# Recognition of an MmeI-like methyltransferase domain by a minibinder

A phenylalanine on a β-strand, with a largely hydrophobic helix nearby, marked this site on a bacterial MmeI-like DNA-methyltransferase domain-containing protein. The structures and outcomes described here were all computed, and none was measured.

Target sequence: MEEEIHNDNQVKSKQRVTDHGEVFTAQREVNAMLDLVKQETERIDSRFLEPACGTGNFLVEILKRKLAVVEQRYAKSQIEYERYAILAISSIYGVDILQDNVQTCRDRLLGIFTHYYQKNYKSLKSDFLRSAEFILSKNILWGDALDLRTPDENADPIVFSEWSAVNGSMISPINGNQFPCN

Starting binder, 63 residues: MLLFVSKEQFEIMKKEAKKKGIEIIKGDFSLEEILKKYSDKGKDVLVESIDENGDYYYNVIIN

Modelled complex:
Amino acid sequence: MEEEIHNDNQVKSKQRVTDHGEVFTAQREVNAMLDLVKQETERIDSRFLEPACGTGNFLVEILKRKLAVVEQRYAKSQIEYERYAILAISSIYGVDILQDNVQTCRDRLLGIFTHYYQKNYKSLKSDFLRSAEFILSKNILWGDALDLRTPDENADPIVFSEWSAVNGSMISPINGNQFPCN
Amino acid sequence: MLLFVSKEQFEIMKKEAKKKGIEIIKGDFSLEEILKKYSDKGKDVLVESIDENGDYYYNVIIN
Repeated sequence: MEEEIHNDNQVKSKQRVTDHGEVFTAQREVNAMLDLVKQETERIDSRFLEPACGTGNFLVEILKRKLAVVEQRYAKSQIEYERYAILAISSIYGVDILQDNVQTCRDRLLGIFTHYYQKNYKSLKSDFLRSAEFILSKNILWGDALDLRTPDENADPIVFSEWSAVNGSMISPINGNQFPCN
Repeated sequence: MLLFVSKEQFEIMKKEAKKKGIEIIKGDFSLEEILKKYSDKGKDVLVESIDENGDYYYNVIIN
């Protein structure tokens, strides 16, 4: 089930254009770099970080593209779909300075993830969906994108997890530490 | 938007970046330094970084 995408601010107006990633491309000069980045959105495990991600307009588009590839390649096997869908969502990262935006982004991404799962299968595994939710709690983080620290007085370093497929459909952090950090 | 790519993919992208005049940066950069300098600056860049351990990172920044 798709979670609410109505958030209060300018992000909602950009959302009304629907395929934000496609609108993004149409609103800018086409260049070869954008084409190469588009190809990377079709690699299930390519790692994307959106600093100042807002409520996740770009990340939602990236996830949709990756899940479309997972569906195309693996939908005939629910076990393989689950394995690669987890890999897809585990490769997406975001940071935003507003906690409400972070939660909205997590909810939207989980909604898209759940929608693609329900579209393909009648028997939905709650543990699978809880795994995606956990990954999002570790990948979409509250923080200042310019220094990668929490915006409170503690200014704690933001910690990103690096995930790998260790047990087939279950994925674990490799080190449990952030991407390159100061 | 920041993308992490392999060396092989970076070399492919670097060829296209040179044709387009897109800046290619090499240096000893943390992720924080890359974001501060290149994020939200209206230019696309390719960054090759080496960390304290001598490991290379290859990033594409799209603005």

In the starting model, the binder's first strand paired with the target backbone at Arg47 and Leu49, on either side of that phenylalanine, Phe48. The binder's first helix and last two strands met the target helix bearing Met33, Leu36, Val37 and Glu40, while its second helix reached the target loop around Leu148. Every mutation was made in the binder, and each mutant was built on the best design so far.

1. Given Leu2Phe, Met13Leu, Asp44Ala and Asn63Val, predicted binding dropped. In the binder, Leu2 had paired with the backbone of target Leu49, Met13 had rested on target Leu36 and Glu40, and Asn63 had made a backbone hydrogen bond to target Arg28. Asp44 had only grazed the target. The mutant could not be placed reliably, so the responsible mutation remained unknown, and the starting design was retained.

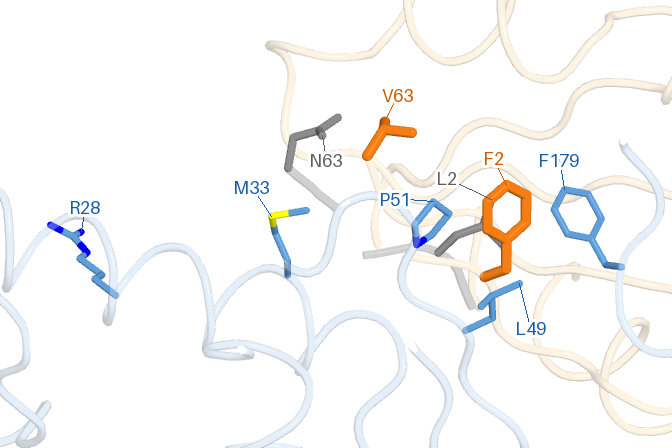
Leu2Phe and Asn63Val with target Arg28, Leu49 and Pro51, old side chains in gray, new ones in orange and target residues in blue. Throughout, dashed lines are the polar contacts of just the one model drawn; a bond that most other predictions lack is treated as absent in the text.

2. The predicted affinity conferred by Glu16His and Leu46Phe trailed far behind that of the best design so far. Binder Glu16 had lain against target Ala32 and Leu36, and binder Leu46 against target Met33. Two rigid rings may have been hard to accommodate along this helix, but no dependable complex emerged to show it. Neither was kept.

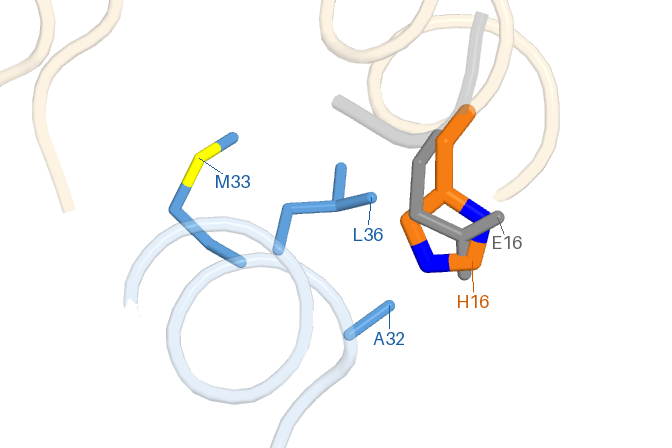
Glu16His, laid onto the earlier design's pose, with target Ala32, Met33 and Leu36.

3. The mutant carrying Leu3Asn, Gln9Asp, Val60Phe and Ile62Leu was predicted to be a much weaker binder. Binder Leu3 had touched target Glu40 and Phe48, Gln9 had hydrogen-bonded to that glutamate, and binder Val60 and Ile62 had shared target Met33. Aspartate could have repelled the glutamate, or phenylalanine crowded the methionine. With the binding geometry uncertain, no single cause could be assigned, and the set was discarded.

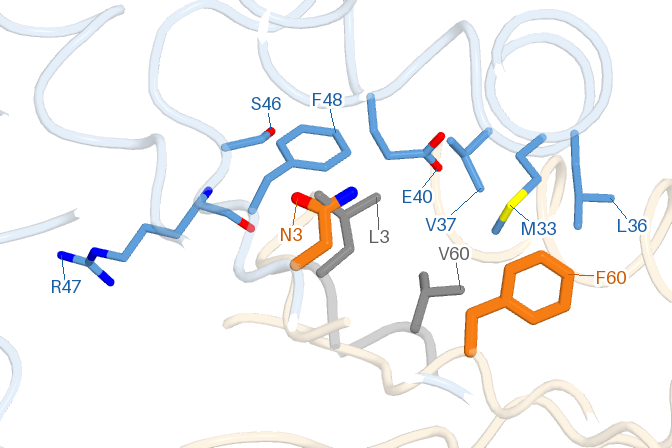
Leu3Asn and Val60Phe with target Met33, Val37, Glu40 and Phe48.

4. Ser30Thr and Ile62Leu left predicted binding about as it was. Binder position 30 made no lasting contact with either side chain. Leu62 kept target Val37 but lost target Met33, as did binder Val60, while binder Val5 gained target Glu40 and binder Met13 gained Val37. These gains and losses apparently balanced, and the starting design stayed in place.

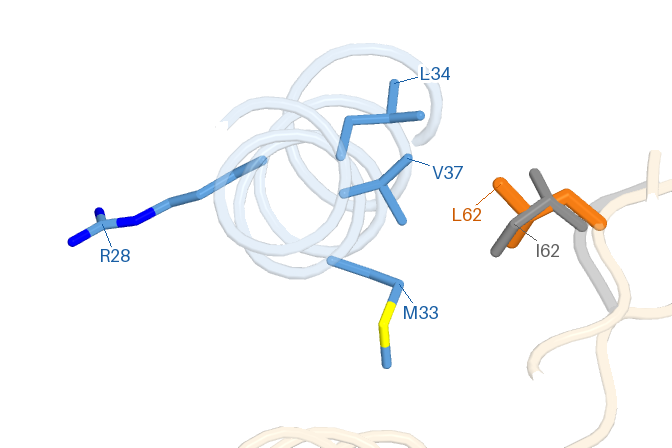
Ile62Leu with target Met33, Leu34 and Val37.

5. With Leu46Pro, modelled binding fell steeply. The leucine had extended from the binder's third strand to target Met33. Proline lacks a backbone amide hydrogen and fits poorly within most β-strands, so it probably disturbed the binder's sheet as well as removing that packing. No credible complex was obtained, and leucine was retained.

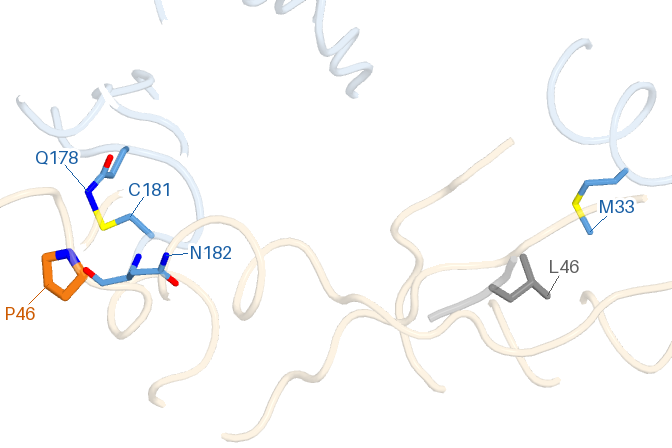
Leu46Pro, laid onto the earlier design's pose, with target Met33 and Cys181.

6. The computed affinity with Glu16Ile and Ala17Ser lay far below that of the best design so far. Binder Glu16 had contacted target Ala32 and Leu36, whereas Ala17 had merely brushed target Met33. Both replacements favor helices less than the originals do, which may have unsettled the binder's first helix. The mutant had no well-defined placement and was set aside.

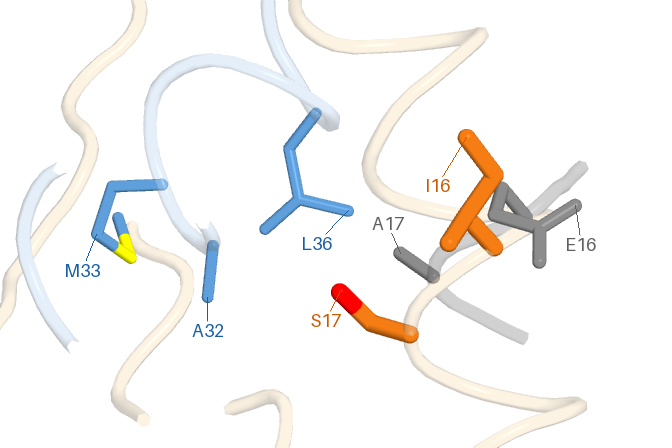
Glu16Ile and Ala17Ser with target Ala32, Met33 and Leu36.

7. Leu31His with Glu32Tyr made a far weaker binder in the prediction. On the binder's second helix, Leu31 had nestled against target Leu49 and Leu148, and Glu32 had adjoined target Asp147. A polar imidazole plausibly suited the two leucines poorly, although its effect could not be separated from that of the tyrosine. The complex was not predicted with confidence, and both mutations were dropped.

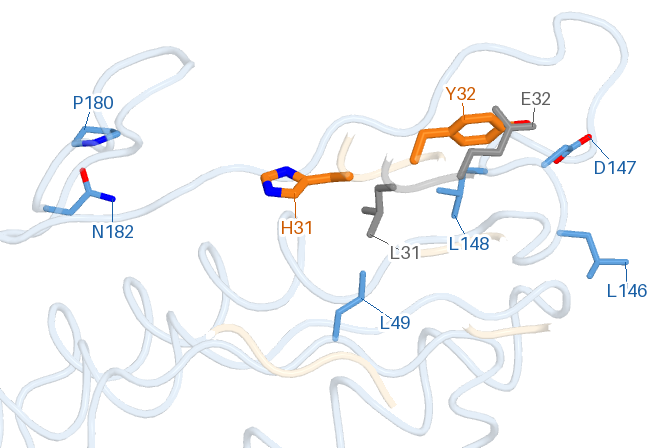
Glu32Tyr and Leu31His with target Leu49, Asp147 and Leu148.

8. Leu35Asp greatly weakened predicted binding. Leu35, also on the binder's second helix, had made a hydrophobic contact with target Leu148. A carboxylate there would have had to shed water against a nonpolar surface, a likely reason why no reliable arrangement was found. The mutation was not carried forward.

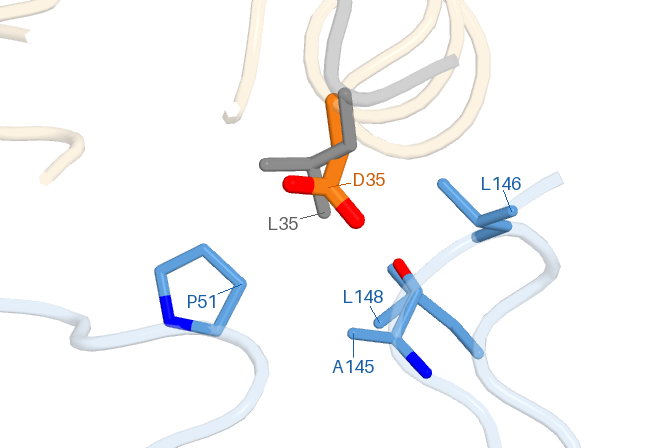
Leu35Asp, laid onto the earlier design's pose, with target Pro51 and Leu148.

9. Given Leu35Ile and Tyr57Phe, predicted binding rose. Binder Ile35 preserved the contact with target Leu148 and added target Pro51, which binder Leu2 now also reached. On the binder's fourth strand, Phe57 met target Cys181, whereas the tyrosine had had no steady partner. Binder Leu31 lost target Leu49, and binder Val60 lost target Met33. The added nonpolar packing presumably outweighed these losses, though neither mutation could be credited alone. This mutant became the best design so far.

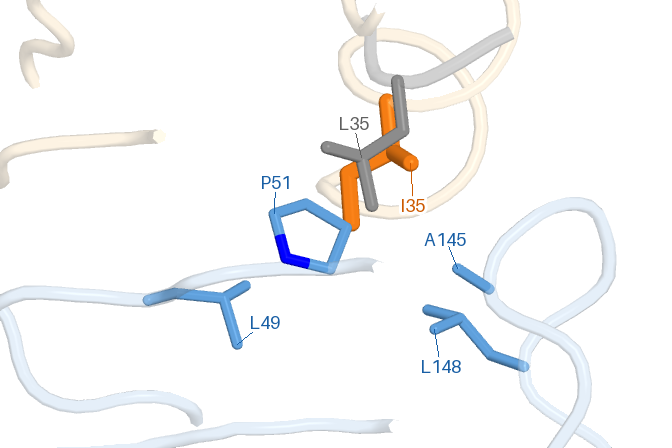
Leu35Ile with target Leu49, Pro51 and Leu148.

10. The affinity predicted for Met13Tyr fell short of that of the best design so far. The methionine, on the binder's first helix, had lain on target Leu36. The binder now adopted a different pose, with Tyr13 against target Phe134 and Lys138 and hydrogen-bonded to the lysine. The ring may have fitted the original site poorly, and its new contacts evidently did not compensate. Methionine was retained.

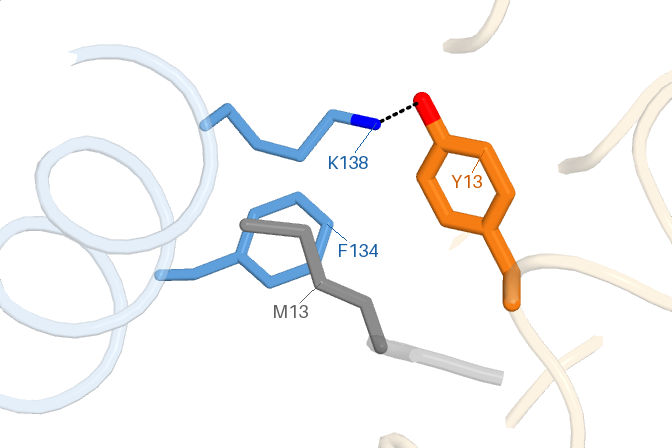
Met13Tyr with target Phe134 and Lys138, the old binder laid onto the new pose.

11. The mutant combining Leu3Ile, Phe4Tyr, Glu16Gly and Leu46Met was modelled as a much weaker binder. Binder Ile3 and Met46 kept their predecessors' partners. Binder Tyr4 held on to target Arg47 and Phe179 and added Cys181, and binder Leu31 regained target Leu49. Gly16, however, gave up target Leu36. The contacts hardly explained so large a decline, though glycine may have loosened the binder's first helix. None of these mutations was kept.

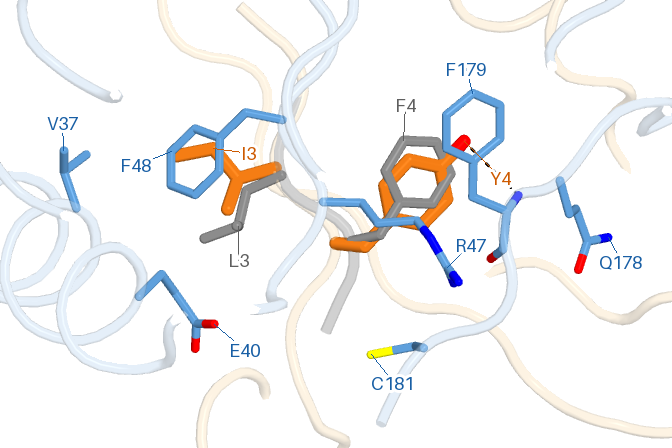
Phe4Tyr and Leu3Ile with target Glu40, Arg47, Phe48 and Phe179.

12. Gln9Asn and Glu32Met sharply weakened computed binding. Binder Asn9 hydrogen-bonded to target Glu40, which the glutamine only skimmed in the best design so far. Binder Met32 kept target Leu148, lost Asp147 and formed a backbone hydrogen bond with Cys181. Meanwhile, binder Leu2 and Ile35 both left target Pro51, and binder Glu16 left target Leu36. The new hydrogen bonds seemingly could not repay the lost packing, and the pair was rejected.

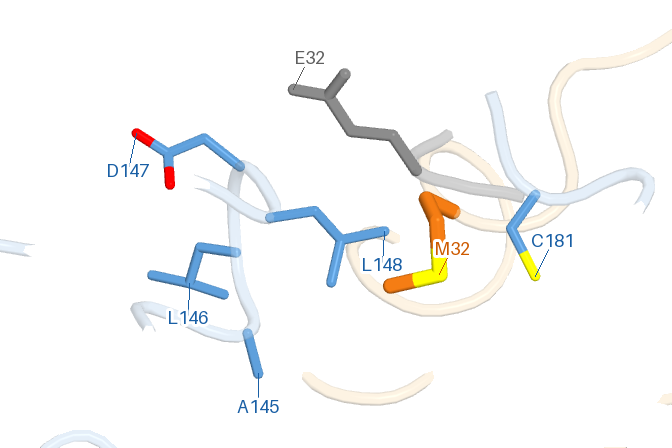
Glu32Met with target Asp147, Leu148 and Cys181.

13. With Leu3Glu and Asp44Ile, predicted binding dropped a long way. Binder Glu3 still touched target Glu40 and Phe48 and formed a salt bridge with Arg43, but its charge lay close to that of Glu40. The pose shifted: binder Ile44, in a loop, acquired target Leu36, binder Gln9 hydrogen-bonded to Glu40, and binder Ile22 lost target Met33. Repulsion between the carboxylates was a plausible cause, though not an isolated one. Neither mutation was retained.

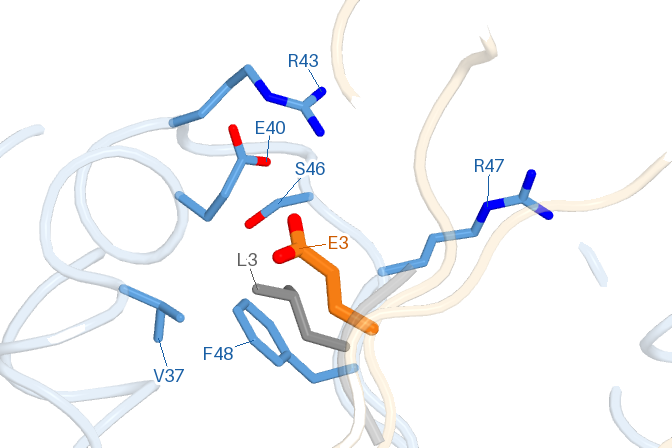
Leu3Glu with target Glu40, Arg43 and Phe48.

14. The predicted affinity conferred by Ser39Tyr exceeded that of the best design so far. The serine, in a binder loop, had scarcely reached target Pro51. Tyrosine spread across target Glu50, Pro51 and Ala52, hydrogen-bonding to Glu50 and to the Ala52 backbone, and binder Val60 recovered target Met33. A long ring with a polar tip appeared well suited to a proline flanked by hydrogen-bonding groups. This single mutation was carried forward.

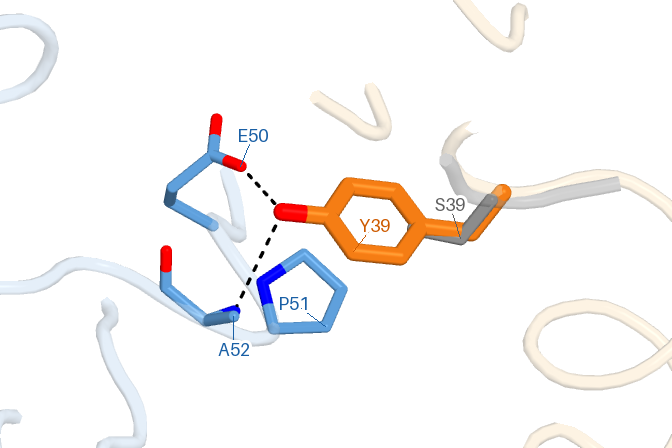
Ser39Tyr with target Glu50, Pro51 and Ala52.

15. The mutant bearing Leu3Asn, Glu32Lys, Glu52Lys and Ile62Leu was predicted to be a stronger binder. Binder Asn3 kept target Glu40 and Phe48, added Val37, and hydrogen-bonded to Ser46 and the Arg47 backbone. Binder Lys32 stayed against target Asp147 and Leu148, possibly relieving repulsion from the aspartate, while binder position 52 remained without a steady contact. Binder Leu62 exchanged target Phe24 for Met33 and Leu36 while keeping Val37. As the pose shifted, binder Val5 and Gln9 settled on target Glu40, binder Ile22 moved from target Met33 to Leu36, binder Leu46 lost Met33, and binder Leu31 lost target Leu148. All four mutations were kept, but none earned separate credit. Leu3Asn and Ile62Leu had both appeared in mutant 3, so their value probably depended on the surrounding residues.

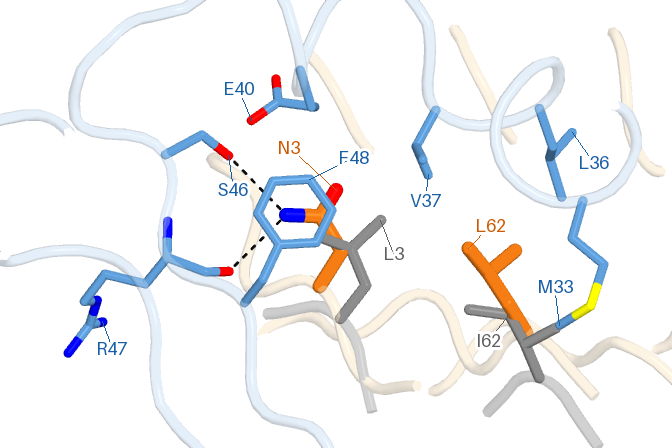
Leu3Asn and Ile62Leu with target Met33, Val37, Glu40, Ser46 and Phe48.

Mutant 15 was the best design overall, with a confidently modelled interface and predicted binding far better than at the start. It carried Leu3Asn, Glu32Lys, Leu35Ile, Ser39Tyr, Glu52Lys, Tyr57Phe and Ile62Leu.

Final binder: MLNFVSKEQFEIMKKEAKKKGIEIIKGDFSLKEIIKKYYDKGKDVLVESIDKNGDYFYNVILN

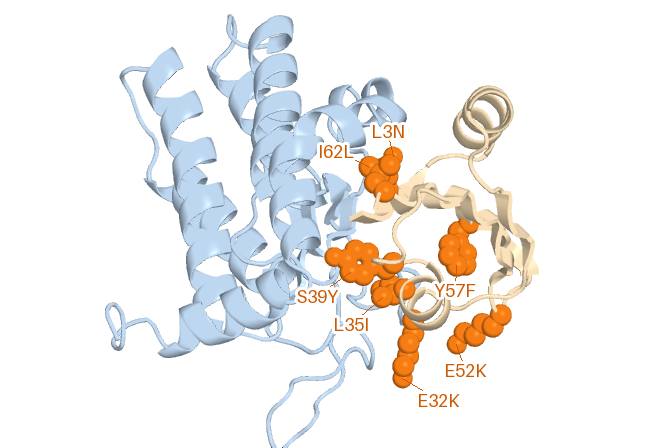
The whole final complex, with the target in pale blue, the binder in pale orange and side chains that differ from the start as orange spheres.

The predictions favored a binder strand paired with target Arg47 and Leu49, with Met1 on target Phe48 and its neighbors and Phe4 on target Phe179. At binder position 3 they favored a neutral side chain, with asparagine supplying hydrogen bonds in the best design. The target helix was best met by aliphatic residues at binder positions 13, 22, 60 and 62. Around target Leu49, Pro51 and Leu148, the preferred binder residues were nonpolar at 31 and 35, lysine at 32 beside target Asp147, and tyrosine at 39, the only improvement traced to one mutation.

The predictions disfavored aspartate at binder position 35, proline at 46 and tyrosine at 13. Less certainly, because these mutations came only in combinations, they also argued against replacing binder Glu16 or placing an acid beside target Glu40.